The target is a nucleotidyltransferase family protein from Enterococcus innesii, possibly a single domain of it.

Target sequence: MMYTLTEIKQIVLPIAKKYGVAEMYLFGSYARGEADEQSDLDFAVKEDASGYLIDHYFSFVEELETAFQKEIDLIFLDSVNESATRFANRFAPRFEKDKVKVA

Starting nanobody, numbered sequentially along the chain: QVQLVESGGGLVQPGGSLRLSCAASRSIEDFPLIGWYRQAPGKERESVASHPRFKPPLYADSVKGRFTISRDNAKNTVYLQMNSLKPEDTAVYYCTTGSLGDTDRSWGQGTQVTVSS

Structure prediction before any mutation:
């Protein structure tokens, strides 16, 4: 199953609101317009001040996987922006270039 | 790109314990997230535990209080300590890394856990 950016935003917004998501970005092949039928949806998220997302993380992931009928790969936004590791040096510039805000 | 090898599965009685290991071919310090999934026969794969790099470990409601994920960076190994096991925990358990955007996440081969009288 493939989705347009408009469809992704429409599905994500109510779920993100329910779970206290302050920011949510699409990245990876969907964000670059390179996705195929087998592509996962890749998201980076930031929780709001309530912390509800942290306490209910797996319910959030499950609800997204159910809504999209696809595997969801979800990372926290702070893992992108931290320290001069090999991951941060290679991933962060690509993420900043590719990211699309969806909530 | 990273190779992951799970071990430590087996047959245990209800109420028993097992510790699963996931050995990585590279340093695990840099992964944004390492997690455990499980798949029972005829069921979809489900997430069990995740250890994001800068947050406390996170657990599915079905395993909270019973399972503990941990990392040993010196051994490039992730662990899942499973206590108070129930028949519904029977599944193949997989470790995985988070996506890096250009590649699918890495998965291990899985290790079978069977909880049965």
């Amino acid at each position: 199953m493939m989705y347009t950016l408009t469809e992704i935003k429409q599905i994500v917004l109510p779920i993100a609101k329910k779970y206290g998501v302050a920011e949510m970005y699409l990245f990876g092949s969907y964000a670059r317009g390179e996705a195929d039928e087998q592509s996962d949806l890749d998201f980076a998220v930031k929780e709001d001040a309530s912390g509800y997302l942290i306490d209910h993380y797996f319910s959030f992931v499950e609800e997204l996987e159910t809504a999209f009928q696809k595997e969801i790969d979800l990372i926290f936004l702070d893992s992108v922006n931290e320290s001069a590791t090999r991951f941060a040096n290679r991933f962060a510039p690509r993420f900043e270039k590719d990211k699309v805000k969806v909530a | 790109q990273v190779q992951l090898v799970e071990s430590g599965g087996g047959l245990v009685q209800p109420g028993g314990s097992l510790r699963l290991s996931c050995a990585a071919s590279r340093s695990i310090e840099d992964f944004p997230l390492i997690g455990w999934y499980r798949q029972a026969p005829g069921k979809e794969r489900e997430s069990v535990a995740s250890h994001p790099r800068f947050k406390p470990p996170l657990y599915a409601d079905s395993v909270k209080g019973r399972f503990t994920i941990s990392r040993d960076n010196a051994k490039n190994t992730v662990y899942l300590q499973m206590n108070s096991l129930k028949p519904e925990d029977t599944a193949v358990y997989y470790c995985t890394t988070g996506s890096l955007g250009d590649t699918d996440r890495s998965w291990g081969q899985g290790t079978q856990v069977t909880v049965s009288s």

All structures and binding effects here are computed predictions, with no experimental measurements behind them.

## Candidate 1: L33T + L100F

With L33T + L100F, the modelled interaction gets stronger. In the nanobody's CDR3, L100 rests against target F87, while its replacement packs on target F91. Position 33, in CDR1, only grazes the target either way, and binder R53 gains a hydrogen bond to the backbone of target S79. An aromatic ring plausibly suits these phenylalanines, though the two mutations cannot be separated. Both are kept, making this the incumbent, or best design so far.

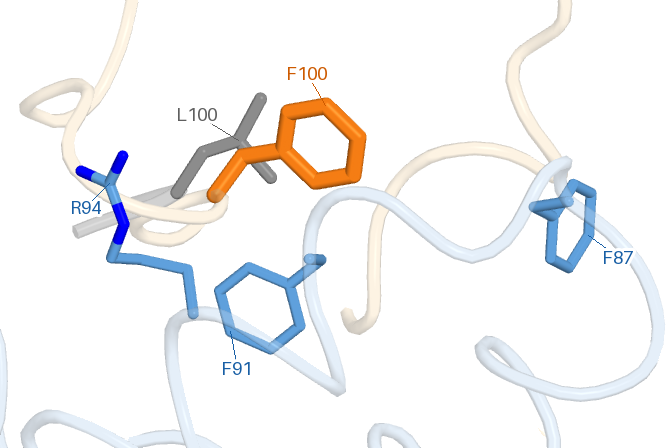
L100F beside target F87, F91 and R94, with the old side chain gray, the new one orange and target residues blue. Here and below, any dashes link polar atoms that lie close in one sampled model; the description keeps to bonds found in a majority of the models.

## Candidate 2: F54Y + L58R + D104I

F54Y + L58R + D104I makes the modelled interaction much weaker, with no reliable pose. In the incumbent's CDR2, F54 lies against target E82, and L58 against target Y57, F58 and F76. CDR3's D104 sits near a like charge, target D42. Putting arginine into the aromatic patch could be costly, but any of the three might be responsible.

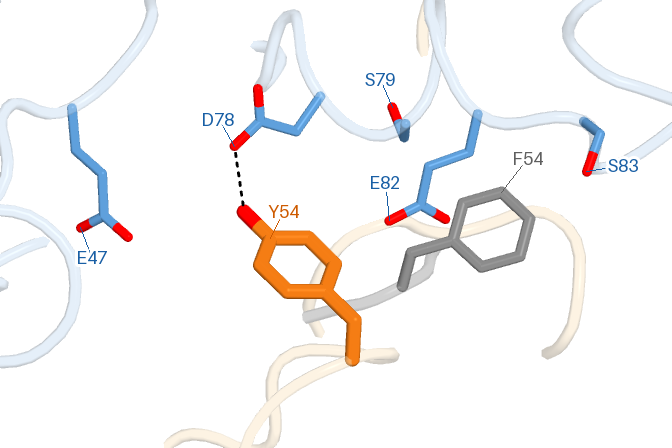
F54Y with target E47, D78, S79, E82 and S83.

## Candidate 3: Y59F + D104I + R105Q

Y59F + D104I + R105Q also weakens the modelled interaction sharply and leaves the pose uncertain. Binder Y59 only brushes target F58, but R105 forms a salt bridge with target E71 and a hydrogen bond to the backbone of target I72. Glutamine cannot keep that charge pairing. D104I is another suspect, being shared with the previous candidate, though neither isolates it.

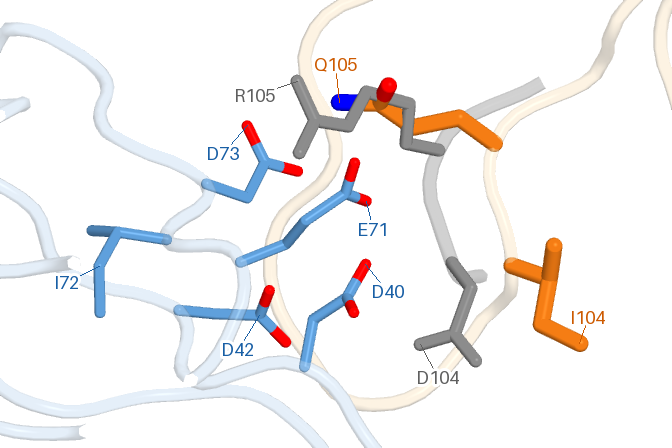
R105Q and D104I laid onto the earlier design's pose, near target D40, D42, E71, I72 and D73.

## Candidate 4: R53L

R53L strengthens the modelled interaction. This CDR2 residue keeps its packing and backbone hydrogen bond with target S79, giving up the arginine side chain's hydrogen bond. Elsewhere, binder L58 gains contact with target I54 and framework K64 bonds to the backbone of target D55, while binder R45 loses its salt bridge to target E71. A smaller, uncharged side chain may let CDR2 settle better, and R53L joins the incumbent.

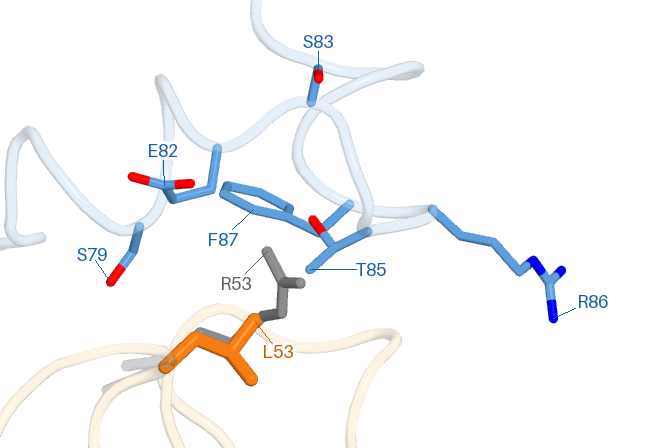
R53L among target S79, E82, S83, T85, R86 and F87.

## Candidate 5: P32G + P52V + F100S

After P32G + P52V + F100S, the modelled interaction is far weaker. Binder P32 packs on target I75 and F87, and F100 on target F27, F87 and F91; glycine and serine hardly reach that surface. V52 retains the proline's contact with target F76, but the pose shifts. Lost hydrophobic packing is a likely cause, although the blame cannot be divided.

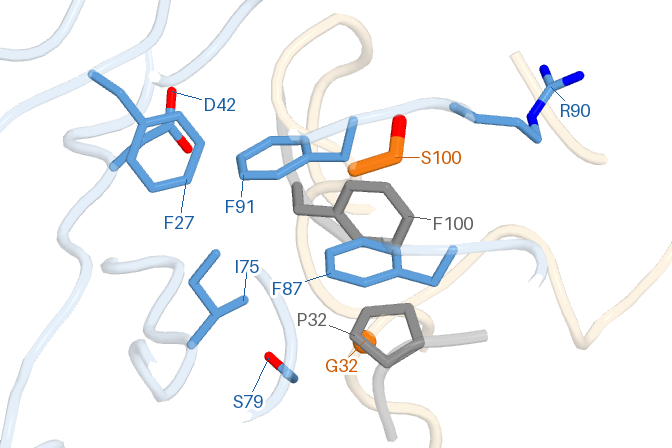
F100S and P32G near target F27, I75, F87 and F91.

## Candidate 6: P32I

P32I alone leaves the modelled interaction much weaker. Isoleucine still touches target I75, but trades target F87 for F27 and D73 as the nanobody moves. New salt bridges from CDR1 to target R86 and R90 do not compensate. Proline's compact shape and constrained backbone probably matter more here than hydrophobicity alone.

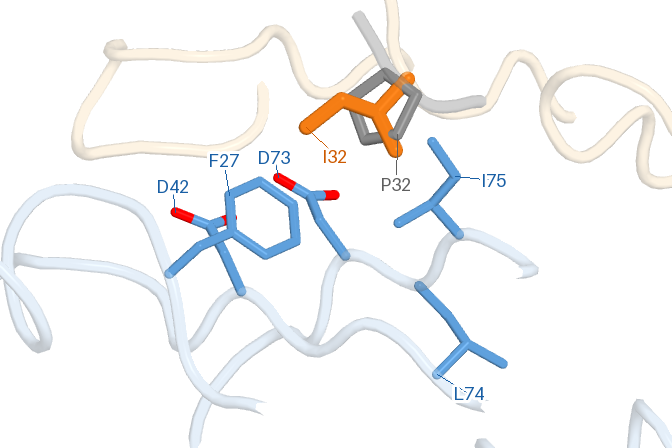
P32I near target F27, D73 and I75, with the old binder laid onto the new pose.

## Candidate 7: D102Q

The modelled interaction gets weaker with D102Q. In CDR3, the aspartate forms a salt bridge with target R94, whereas neutral glutamine makes only glancing contact with target R32. Between these arginines, a negative charge seems more useful than polarity alone.

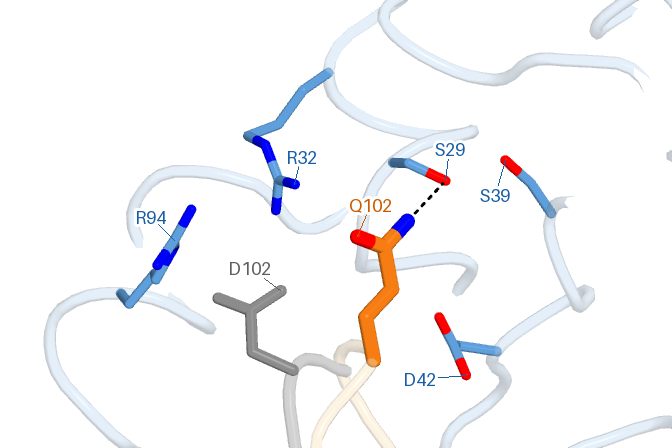
D102Q with target R32, D42 and R94.

## Candidate 8: P52L

P52L brings a large drop in the strength of the modelled interaction. Both residues pack on target F76, but the rest of CDR2 rearranges. Binder L58 loses that same phenylalanine and K55 stops packing on target D78, although F54 picks up contacts. The proline may hold the loop in a shape that serves its neighbours.

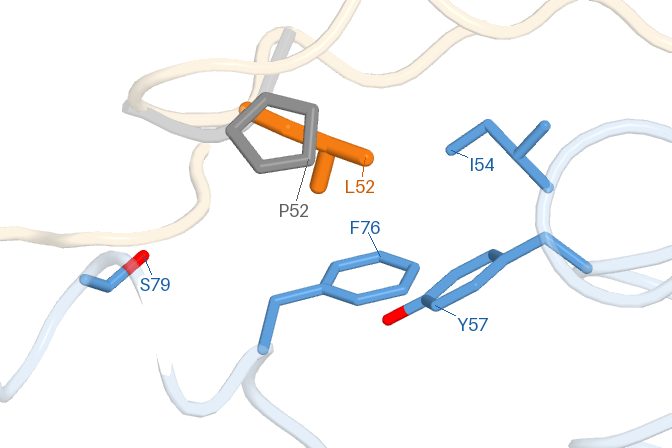
P52L beside target I54, Y57, F76 and S79.

## Candidate 9: E29D

E29D leaves the modelled interaction essentially unchanged. Either acid sits at the fringe of the interface, scarcely meeting target T85 and F87, so shortening this CDR1 side chain has little to disturb. The incumbent stays.

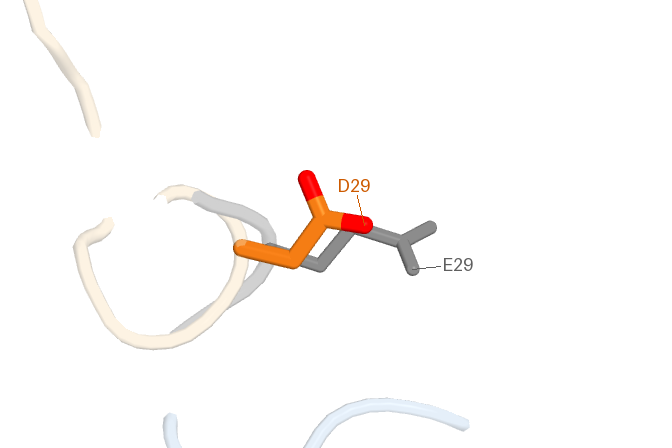
E29D, with no target residue close enough to draw.

## Candidate 10: E29Q + S50A + F100Y

E29Q + S50A + F100Y yields a stronger modelled interaction. Binder Y100 keeps the ring's contacts with target F27, F87 and F91 and also reaches target I75. Position 29 remains peripheral, and A50 makes less contact with target F58 than serine does. The tyrosine's extra reach is the most visible gain, though this candidate does not isolate it. All three mutations carry forward.

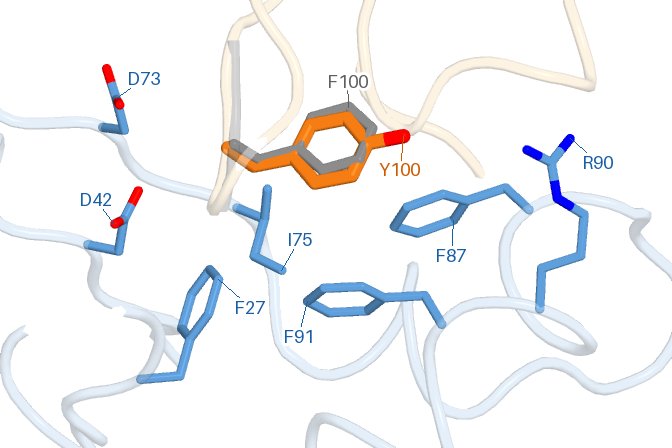
F100Y among target F27, I75, F87 and F91.

## Candidate 11: P52L

On the updated incumbent, P52L again makes the modelled interaction far weaker. Leucine still meets target F76, but binder L53 loses its backbone hydrogen bond to target S79, and K55 its packing on target D78. The repeat supports a role for proline in shaping CDR2.

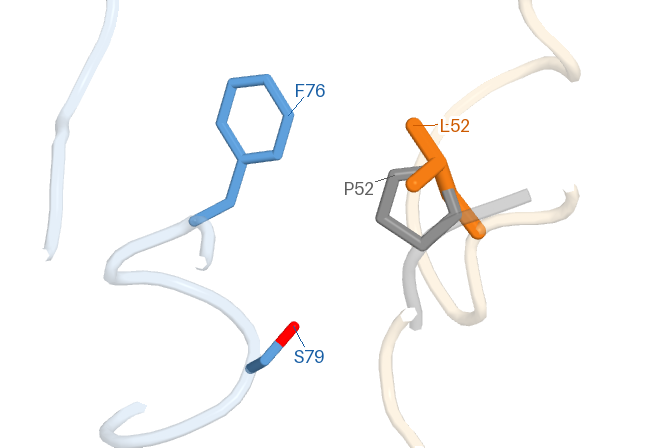
P52L next to target F76 and S79.

## Candidate 12: G98K

G98K weakens the modelled interaction. The CDR3 glycine has no lasting target contact, while lysine forms salt bridges with target D40 and D73. However, binder S99 loses its hydrogen bond to target D73, and G101 its backbone bond to target D42. The new charge pairs apparently cost more in loop fit than they return.

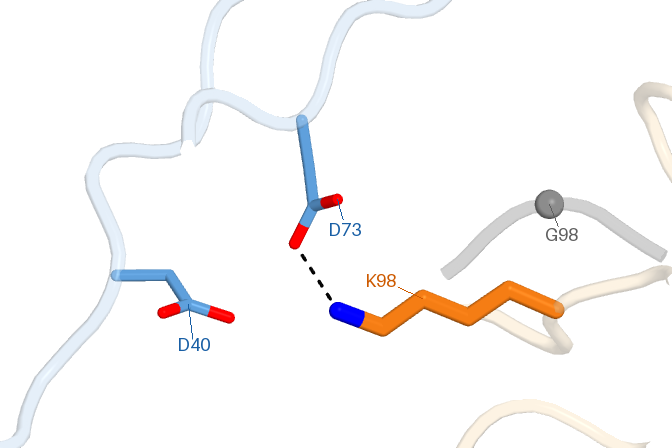
G98K with target D40 and D73.

## Candidate 13: F54Y + L58I + Y59W

With F54Y + L58I + Y59W, the modelled interaction becomes much weaker. Binder Y54 adds target E82 to the existing contact with target T85, and position 59 still only skims target F58. I58 keeps the aromatic patch but loses target I54, as does binder P56. Isoleucine's different branching may fit less well, though the other mutations could contribute.

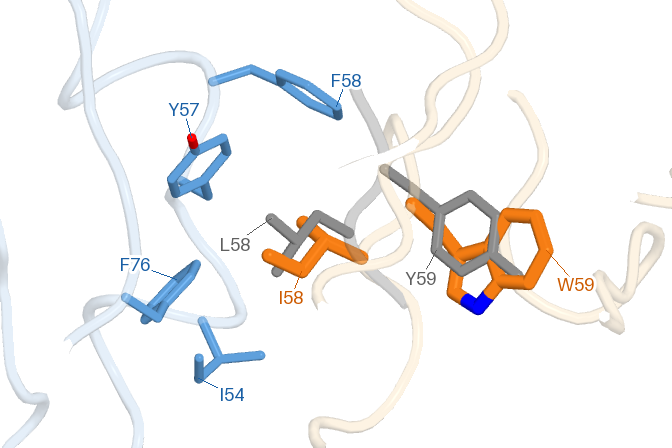
L58I and Y59W near target I54, Y57, F58 and F76.

## Candidate 14: S99L

S99L greatly weakens the modelled interaction. The serine hydrogen-bonds to target D73, which a leucine side chain cannot do, and L99 finds no stable contact. The pose shifts, and binder L53 comes away from target S79. A small polar residue here appears to help position the whole nanobody.

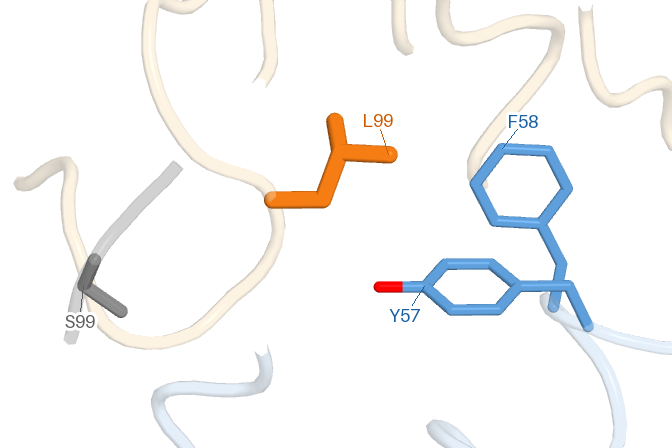
S99L with target Y57 and F58, the old binder laid onto the new pose.

## Candidate 15: Y100F

Reverting with Y100F gives a weaker modelled interaction. Phenylalanine keeps target F27, F87 and F91 but loses target I75, and binder L53 no longer packs on target S79. This isolates the hydroxyl group and suggests that tyrosine contributed to the gain in candidate 10.

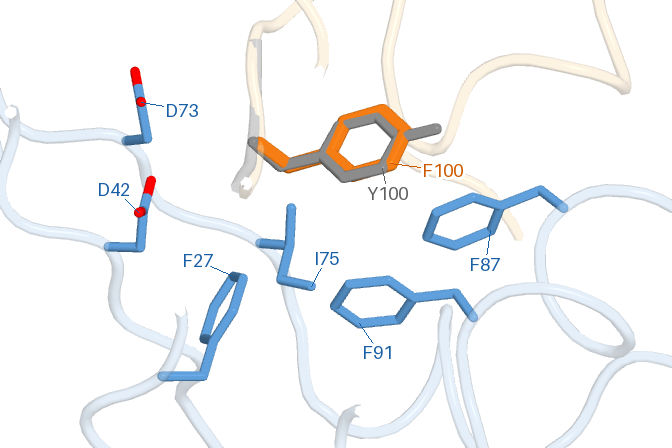
Y100F among target F27, I75, F87 and F91.

## Candidate 16: G101M

The modelled interaction is far weaker with G101M. Glycine's backbone hydrogen bond to target D42 gives way to methionine packing on target F91 and R94, while binder Y100 loses target F27 and I75. Having no side chain here probably lets CDR3 lie close enough to seat the tyrosine.

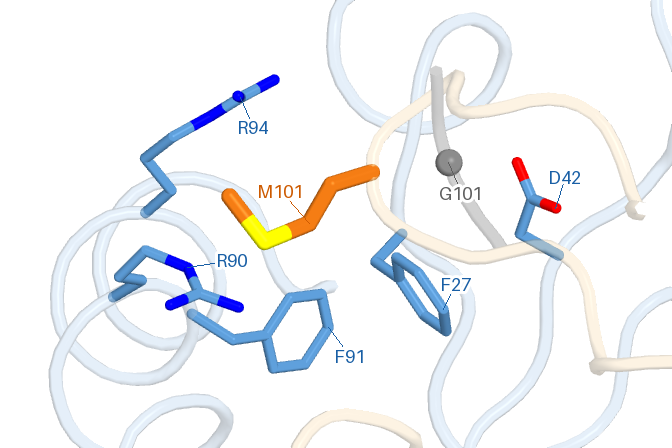
G101M near target F27, D42, F91 and R94.

## Candidate 17: F54G + Y100F + G101L

F54G + Y100F + G101L produces a much weaker modelled interaction. The pose moves, and binder position 100 leaves its hydrophobic pocket for target R90. L101 rests on target R94 instead of bonding to target D42, and G54 loses target T85. This fits the separate results at positions 100 and 101, though each mutation's share is unknown.

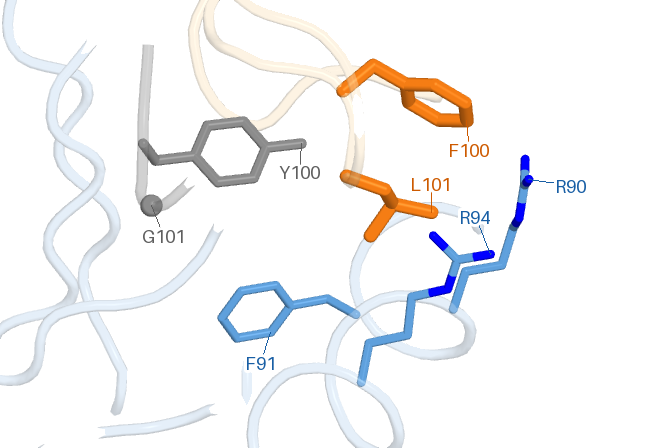
Y100F and G101L near target R90, F91 and R94, with the old binder laid onto the new pose.

## Candidate 18: F54K

F54K makes little difference to the modelled interaction. Phenylalanine lies against target T85, while lysine lies against target E82 without a salt bridge. This polar edge apparently does not require a ring, and the incumbent keeps F54.

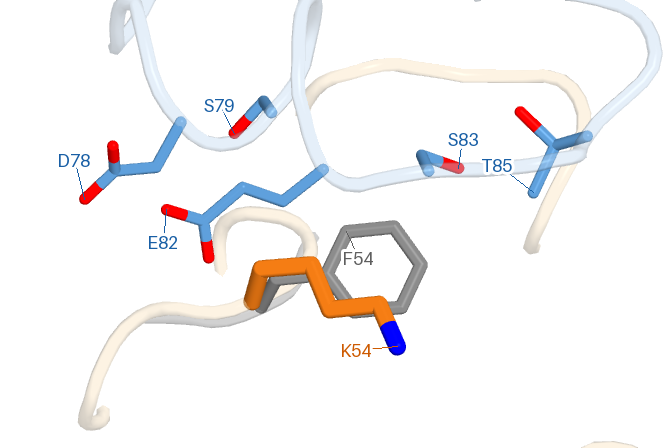
F54K with target D78, S79, E82, S83 and T85.

## Candidate 19: D102M

Under D102M, the modelled interaction weakens greatly. The aspartate's salt bridge, to target R32 in this incumbent, disappears. Methionine packs on target F91, which binder Y100 loses. As with glutamine, removing the charge appears costly, and competition for target F91 may explain the larger drop.

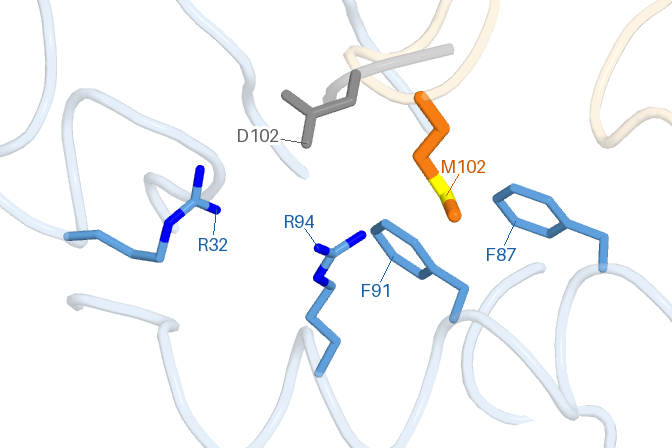
D102M near target R32, F87, F91 and R94.

## What the predictions favor

The best design overall is candidate 10, carrying E29Q + L33T + S50A + R53L + L100Y relative to the start. Its modelled interaction is much stronger than the starting nanobody's, and its predicted interface is moderately confident.

Final sequence: QVQLVESGGGLVQPGGSLRLSCAASRSIQDFPTIGWYRQAPGKERESVAAHPLFKPPLYADSVKGRFTISRDNAKNTVYLQMNSLKPEDTAVYYCTTGSYGDTDRSWGQGTQVTVSS

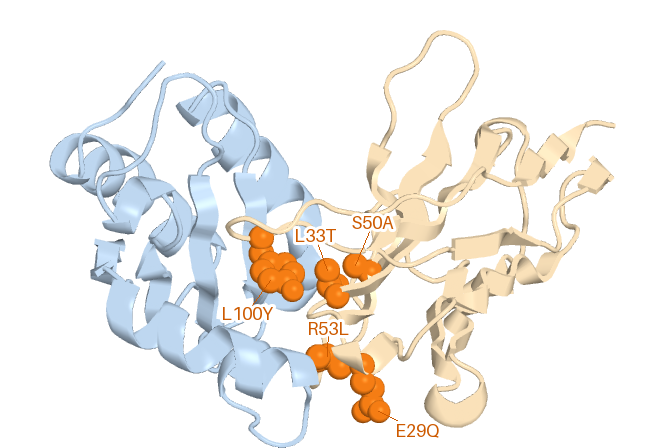
The final complex, with the target pale blue, the binder pale orange and side chains that differ from the start as orange spheres.

The predictions favor covering two hydrophobic patches. Target F27, I75, F87 and F91 take an aromatic residue at binder position 100, preferably tyrosine, with P32 alongside. Target I54, Y57, F58 and F76 are covered by binder L58, with P52 also on target F76. Leucine is favored over arginine at binder position 53, beside target S79.

Around these patches, the models favor a small hydrogen-bonding residue at binder position 99 for target D73, glycine at 101 for target D42, and an acid at 102 for target R32 or R94. Binder K55 pairs with target E47 and D78, though it is never mutated. Binder positions 29 and 54 tolerate some change.

The predictions argue against replacing binder P32 or P52, adding bulk at 98, 99 or 101, and neutralizing 102. Even a new salt bridge or hydrophobic contact can weaken predicted binding when its neighbours lose their hold.